The target is a pirin N-terminal domain-containing protein, or possibly one domain of it. Its site combines strands bearing aromatic side chains and histidines with loops that mix charged and nonpolar residues.

Target sequence: MSPQFRKIDAATLHYLPASDRHPADTYFHFSFAAYHNPDNIQFGALRVLNDDNVNPHDGFGRHPHRDMEIVSYVVSGKLTHWDNATKVEATLGRGDVQVVTAGTGVWHSELNRDDEWCRFLQIWILPPAANLPVRYAQRRFDPEARLNRLLHIVGNTDNRHEVPLYLNQDVNLYVSELQDPEARVTFTVQAGRQAYVNNIEGRVAVKGVAELDERDALEVVGPAELEFSLAGPTAHFIVIEMAESAER

The binder is a nanobody, numbered sequentially along its chain: EVQLVESGGGLVQPGGSLRLSCAASRFWLYMALNYWVRQAPGKGLEWVSEIMGYIDDTKYPDSVKGRFTISRDNAKNTLYLQMNSLRPEDTAVYYCAAIPLIPYYYFPDDDLVYRGQGTLVTVSS

All structures here are computed models of the complex, and every outcome is a prediction, not a measurement. Mutations always belong to the binder.

What does F107D do in CDR3, where F107 makes a backbone hydrogen bond to target R21? The variant ranks lower than the start and has no reliable pose. A backbone bond needs no particular side chain, so that contact doesn't explain the drop.

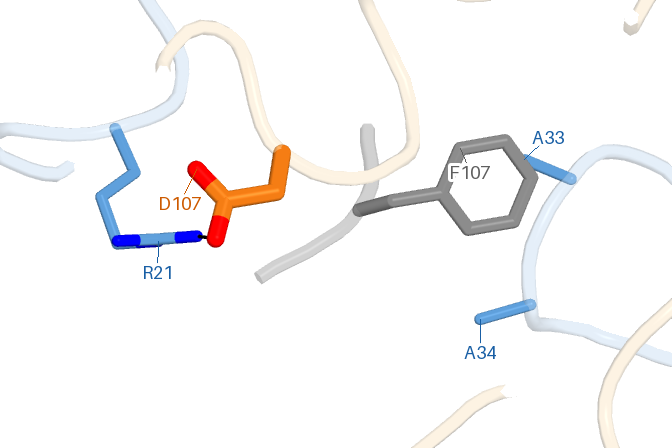
F107D near target R21, A33 and A34, with the old side chain gray, the new one orange and target residues blue. In every panel, a dashed line is a polar contact in that particular model; only those that persist from model to model count as bonds in the text.

What if F107D comes with I55V and I102V, trimming one isoleucine against target D67, P127 and A130 and another against F32, A33 and W124? Predicted affinity is far lower than at the start. The binder's placement is too uncertain to suggest a cause.

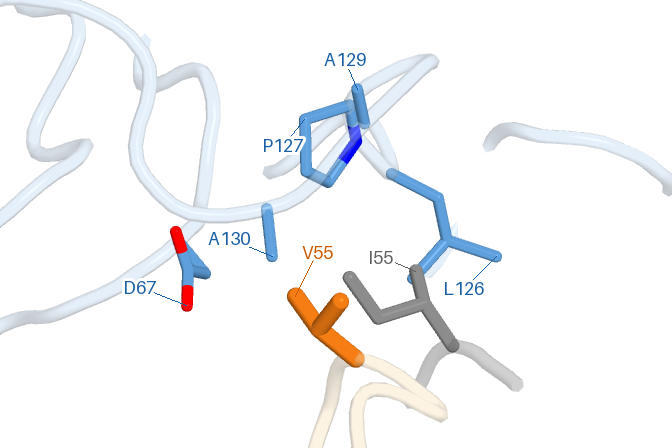
I55V beside target D67, P127 and A130.

How do I55V and F107D fare with W28N, which replaces a tryptophan resting on target H36? This variant also ranks far below the start. Lost nonpolar surface may contribute, but there is no dependable pose to inspect.

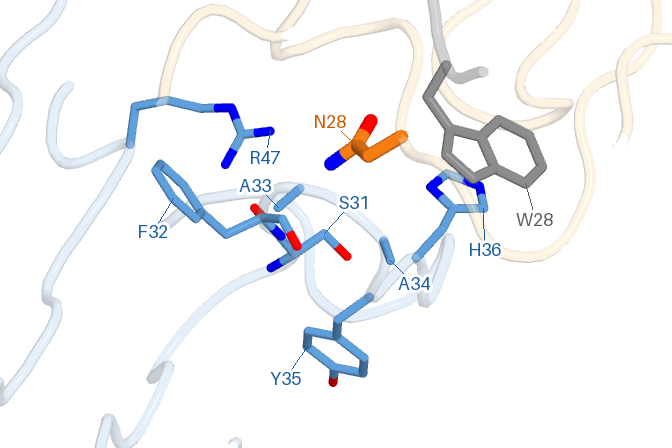
W28N near target A33, Y35 and H36.

What about E50H, Y54D and P103T? Binder E50 forms a salt bridge with target R66, Y54 lies against R47, M68 and W124, and P103 meets H63. The trio is predicted to destabilize the complex severely. No trustworthy pose emerges, plausibly because a charge pair and an aromatic contact disappear together.

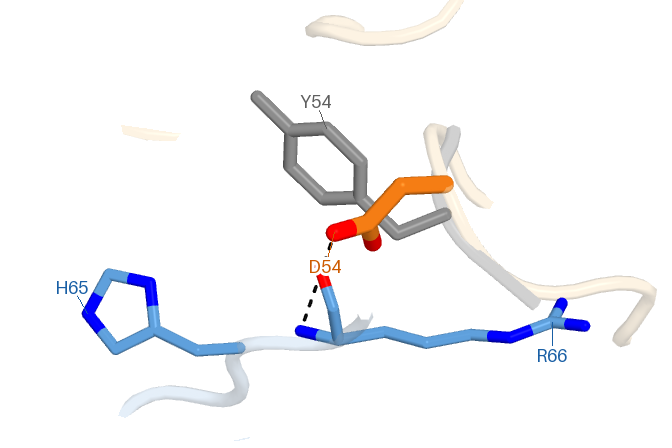
Y54D near target H65 and R66, with the old binder overlaid on the new pose.

Where does a variant with D57F, Y105E and F107K land? The original residues contact target A130, the P23 and F60 pair, and R21, respectively. It is inferior to the start by the score, and its uncertain pose leaves the cause open.

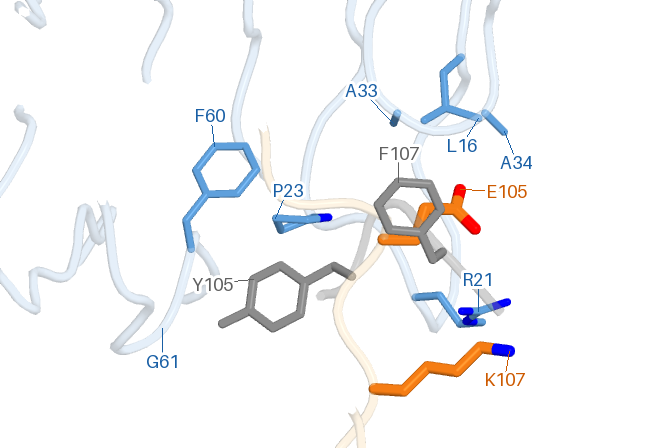
Y105E and F107K near target R21, P23 and F60.

What happens with I102M alone, at the position facing target F32, A33 and W124? It is predicted to boost binding greatly, making this the best design so far. Methionine keeps F32 and A33 but loses W124. It may fit more comfortably, though the contacts don't account for the gain.

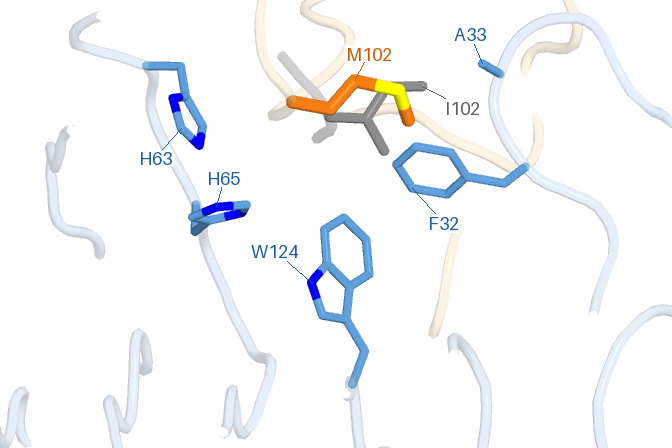
I102M beside target F32, A33 and W124.

How does this design respond to D57W, M102V and D110Q? Binder D57 touches target A130 near the like-charged D67, M102 meets F32 and A33, and D110 forms a salt bridge with R21. Predicted affinity is essentially unchanged, and the mutations are not kept. Tryptophan spreads over target D67 and P127 through A130, valine keeps methionine's partners, and glutamine loses the bridge. Gains and losses may cancel.

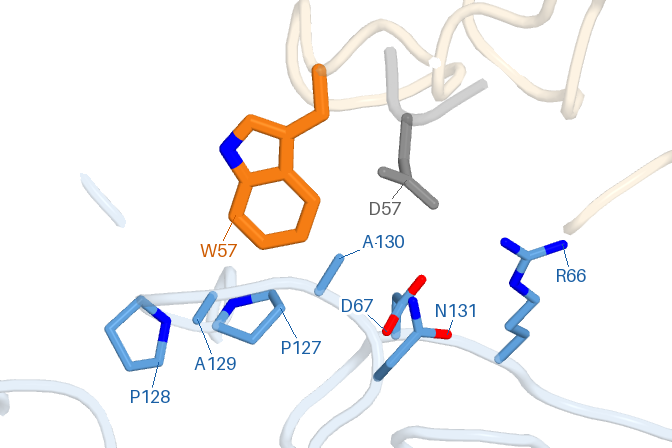
D57W beside target D67 and the loop from P127 to N131.

What follows from M52G, I55V and P108D? Binder M52 leans on target R66 and D67, I55 on D67, P127 and A130, while P108 has a backbone hydrogen bond to R21. The variant ranks higher, and all three mutations carry forward. Valine keeps the same partners, while G52 and D108 make no lasting contact. Binder Y104 gains target H22, F28 and F32 as its neighboring tyrosines shed contacts, so the benefit may come from CDR3 resettling.

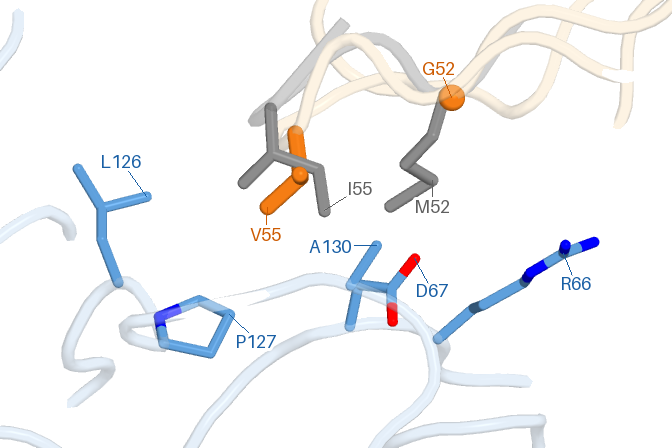
I55V and M52G near target R66, D67 and P127.

What do W28N, M102V and L112F do next? Binder W28 touches target H36, M102 touches F32 and A33, and L112 has no steady partner. Together they are predicted to diminish binding. Asparagine hydrogen bonds to the backbone of target A33 and Y35, valine keeps its predecessor's contacts, and F112 stays unengaged. The pose shifts, parting binder Y54 from target R47, which may help offset the new bonds.

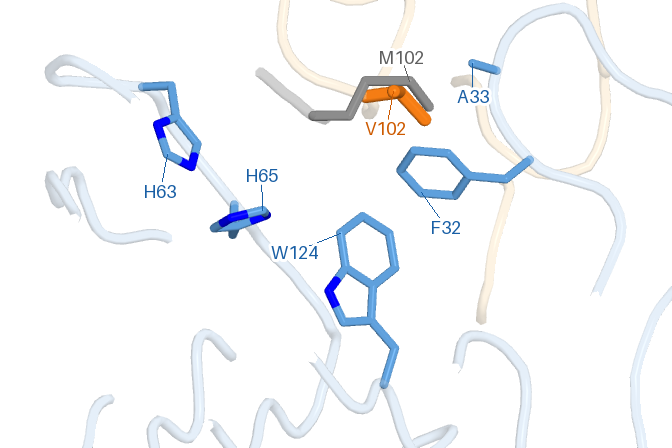
M102V near target F32, A33 and W124.

And if L112F accompanies Y30F and V55I? Binder Y30 hydrogen bonds to target H36 and packs against it and I41, while V55 contacts D67, P127 and A130. This ranks far below the best design so far. In a shifted pose, phenylalanine retains only packing with H36, and isoleucine only with P127. The missing hydroxyl is a plausible contributor, though it is not tested alone.

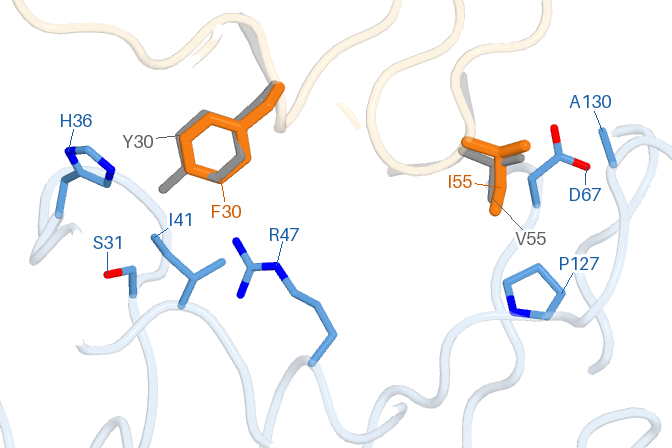
Y30F and V55I with target H36, I41 and P127.

How do W28P, Y105H and F107R compare? Binder W28 sits against target H36, Y105 grazes A33, and F107 now rests on P64. Predicted affinity is lower. Proline keeps H36, histidine brushes L16 and R21, and arginine gains a salt bridge to target D58 and hydrogen bonds to the S19, D20 and H22 backbone. But binder Y104 loses H22, F28 and F32, perhaps costing more than the polar bonds repay.

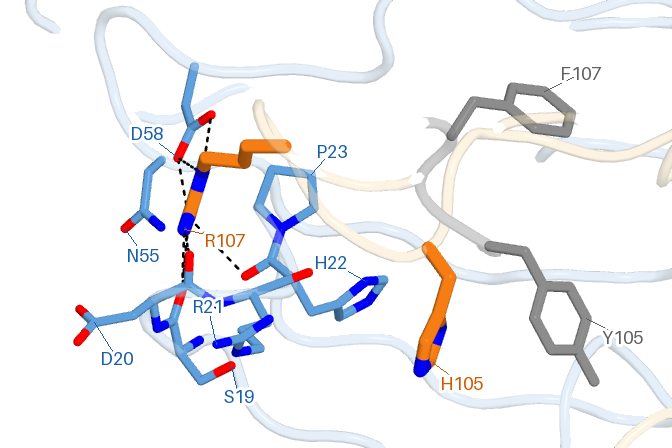
F107R and Y105H near target D20, R21 and D58, with the old binder overlaid on the new pose.

What comes of W28Q, V55Y and Y104S? Binder W28 meets target H36, V55 meets D67, P127 and A130, and Y104 nestles among L16, H22, F28, F32, A33 and F60. The variant is far inferior by the score. Glutamine keeps H36 and Y55 hydrogen bonds to the P127 backbone, but serine holds no contact. Vacating that largely aromatic pocket is the likeliest cost.

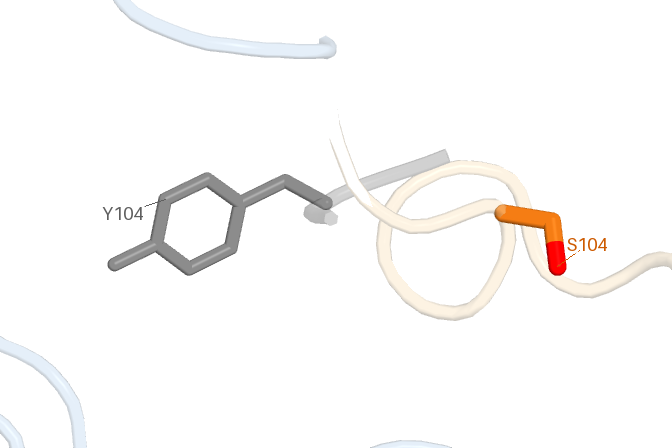
Y104S, with the old binder overlaid on the new pose and no target residue close enough to draw.

What is the effect of Y54W, P103K and Y106E? Binder Y54 contacts target R47, M68 and W124, P103 lies on F60 and H63, and Y106 skims R21 and H22. The set is predicted to diminish binding sharply. Tryptophan retains tyrosine's partners, lysine disengages, and glutamate only grazes R21. The new charges may suit this ring-rich surface poorly.

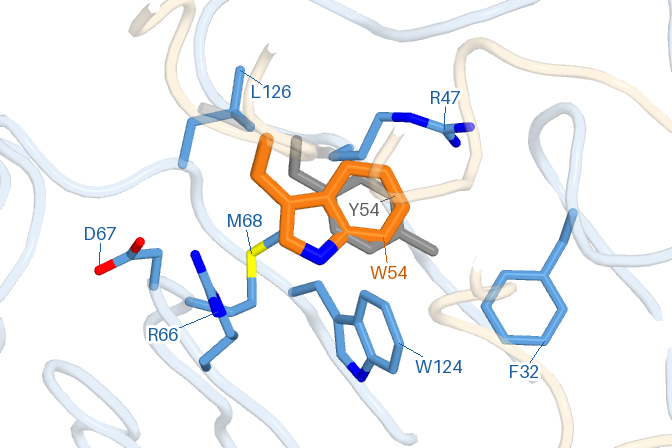
Y54W among target R47, M68 and W124.

What does P103G do by itself, removing the ring against target F60 and H63? It is predicted to destabilize the complex. Glycine scarcely reaches H63, and neighboring binder Y104 loses target H22 and F28. Proline probably supplies both packing and a loop shape that positions the tyrosine.

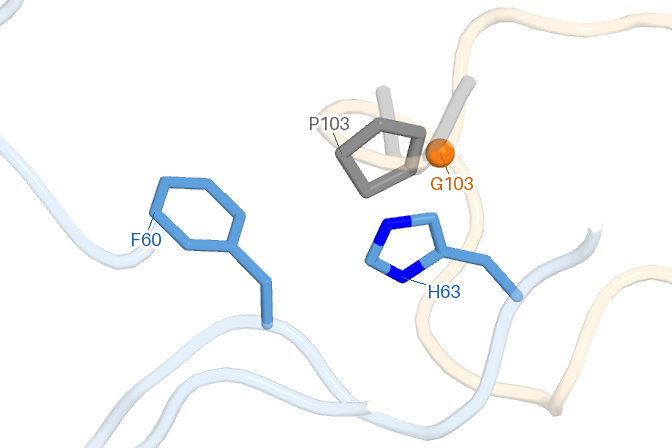
P103G beside target F60 and H63.

How about W28H, Y54V and V55I? Binder W28 rests on target H36, Y54 on R47, M68 and W124, and V55 on D67, P127 and A130. Predicted affinity is much lower. Histidine adds a hydrogen bond to H36, and isoleucine trades D67 for A129. V54 reaches M68 and L126 but misses R47 and W124, suggesting that spanning this patch takes a large ring.

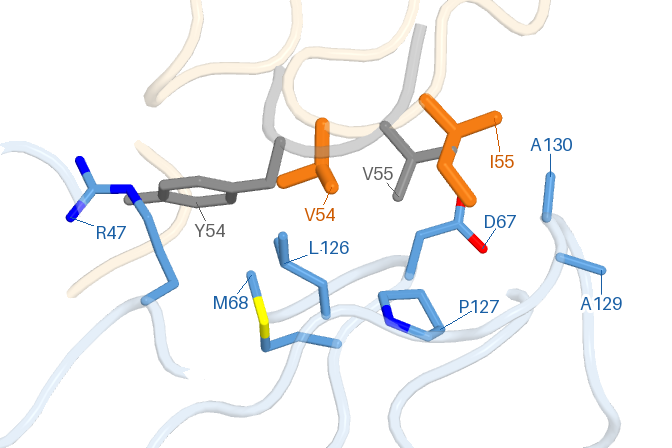
Y54V and V55I near target R47, M68, L126 and P127.

Does D57T matter, given that the aspartate touches target A130 and hydrogen bonds to N131? It ranks about level with the best design so far and is not adopted. Threonine keeps A130, but both it and binder K59 lack the bonds to N131, which therefore seem to add little overall.

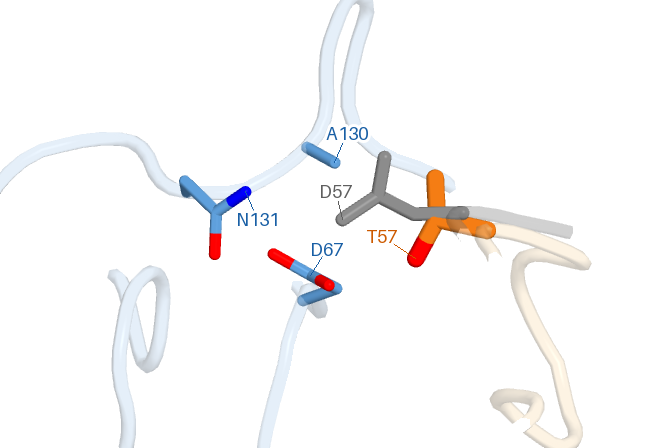
D57T near target D67, A130 and N131.

What results from I99L, M102V and F107D? Binder I99 just brushes target P64, F107 packs against it, and M102 contacts F32 and A33. The combination is predicted to stabilize the complex and is kept. Leucine settles onto P64, valine holds F32 and A33, and aspartate has no steady partner. Binder P103 gains target F32, and Y106 gains H63 and P64. This repacking may explain the gain, and why F107D is accommodated here despite its cost in the starting design.

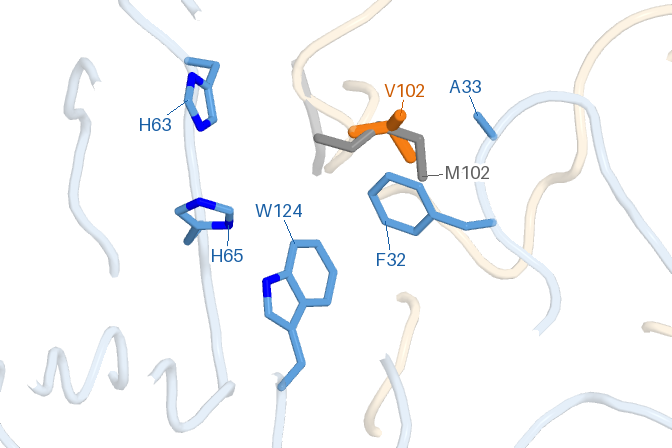
M102V with target F32, A33 and H63.

That variant is the best overall and ranks far above the start, carrying M52G, I55V, I99L, I102V, F107D and P108D.

Final sequence: EVQLVESGGGLVQPGGSLRLSCAASRFWLYMALNYWVRQAPGKGLEWVSEIGGYVDDTKYPDSVKGRFTISRDNAKNTLYLQMNSLRPEDTAVYYCAALPLVPYYYDDDDDLVYRGQGTLVTVSS

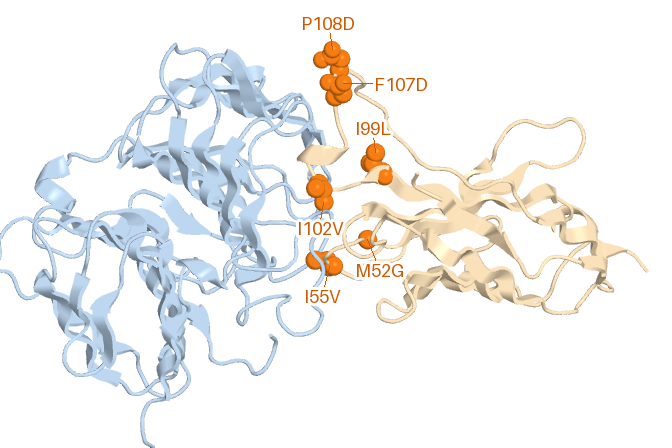
The final complex, with the target pale blue, the binder pale orange and side chains that differ from the start as orange spheres.

The predictions favor a binder that lays nonpolar and aromatic CDR3 side chains across the site. Binder Y104 fills the pocket around target F28, F32 and F60, supported by a rigid P103, while L99, L101 and Y106 gather around target P64. Methionine or valine at binder position 102 covers target F32 and A33.

Outside CDR3, the favored designs keep W28 and a hydrogen-bonding Y30 against target H36, an aromatic Y54 across target R47, M68 and W124, a compact V55 on target P127, and an acidic E50 opposite target R66. Much of that evidence comes from combined mutations. Binder position 57 appears tolerant, and position 107 depends on its surroundings. The predictions argue against shrinking Y54 or Y104, replacing P103, or adding polar bonds at the expense of the central aromatic packing.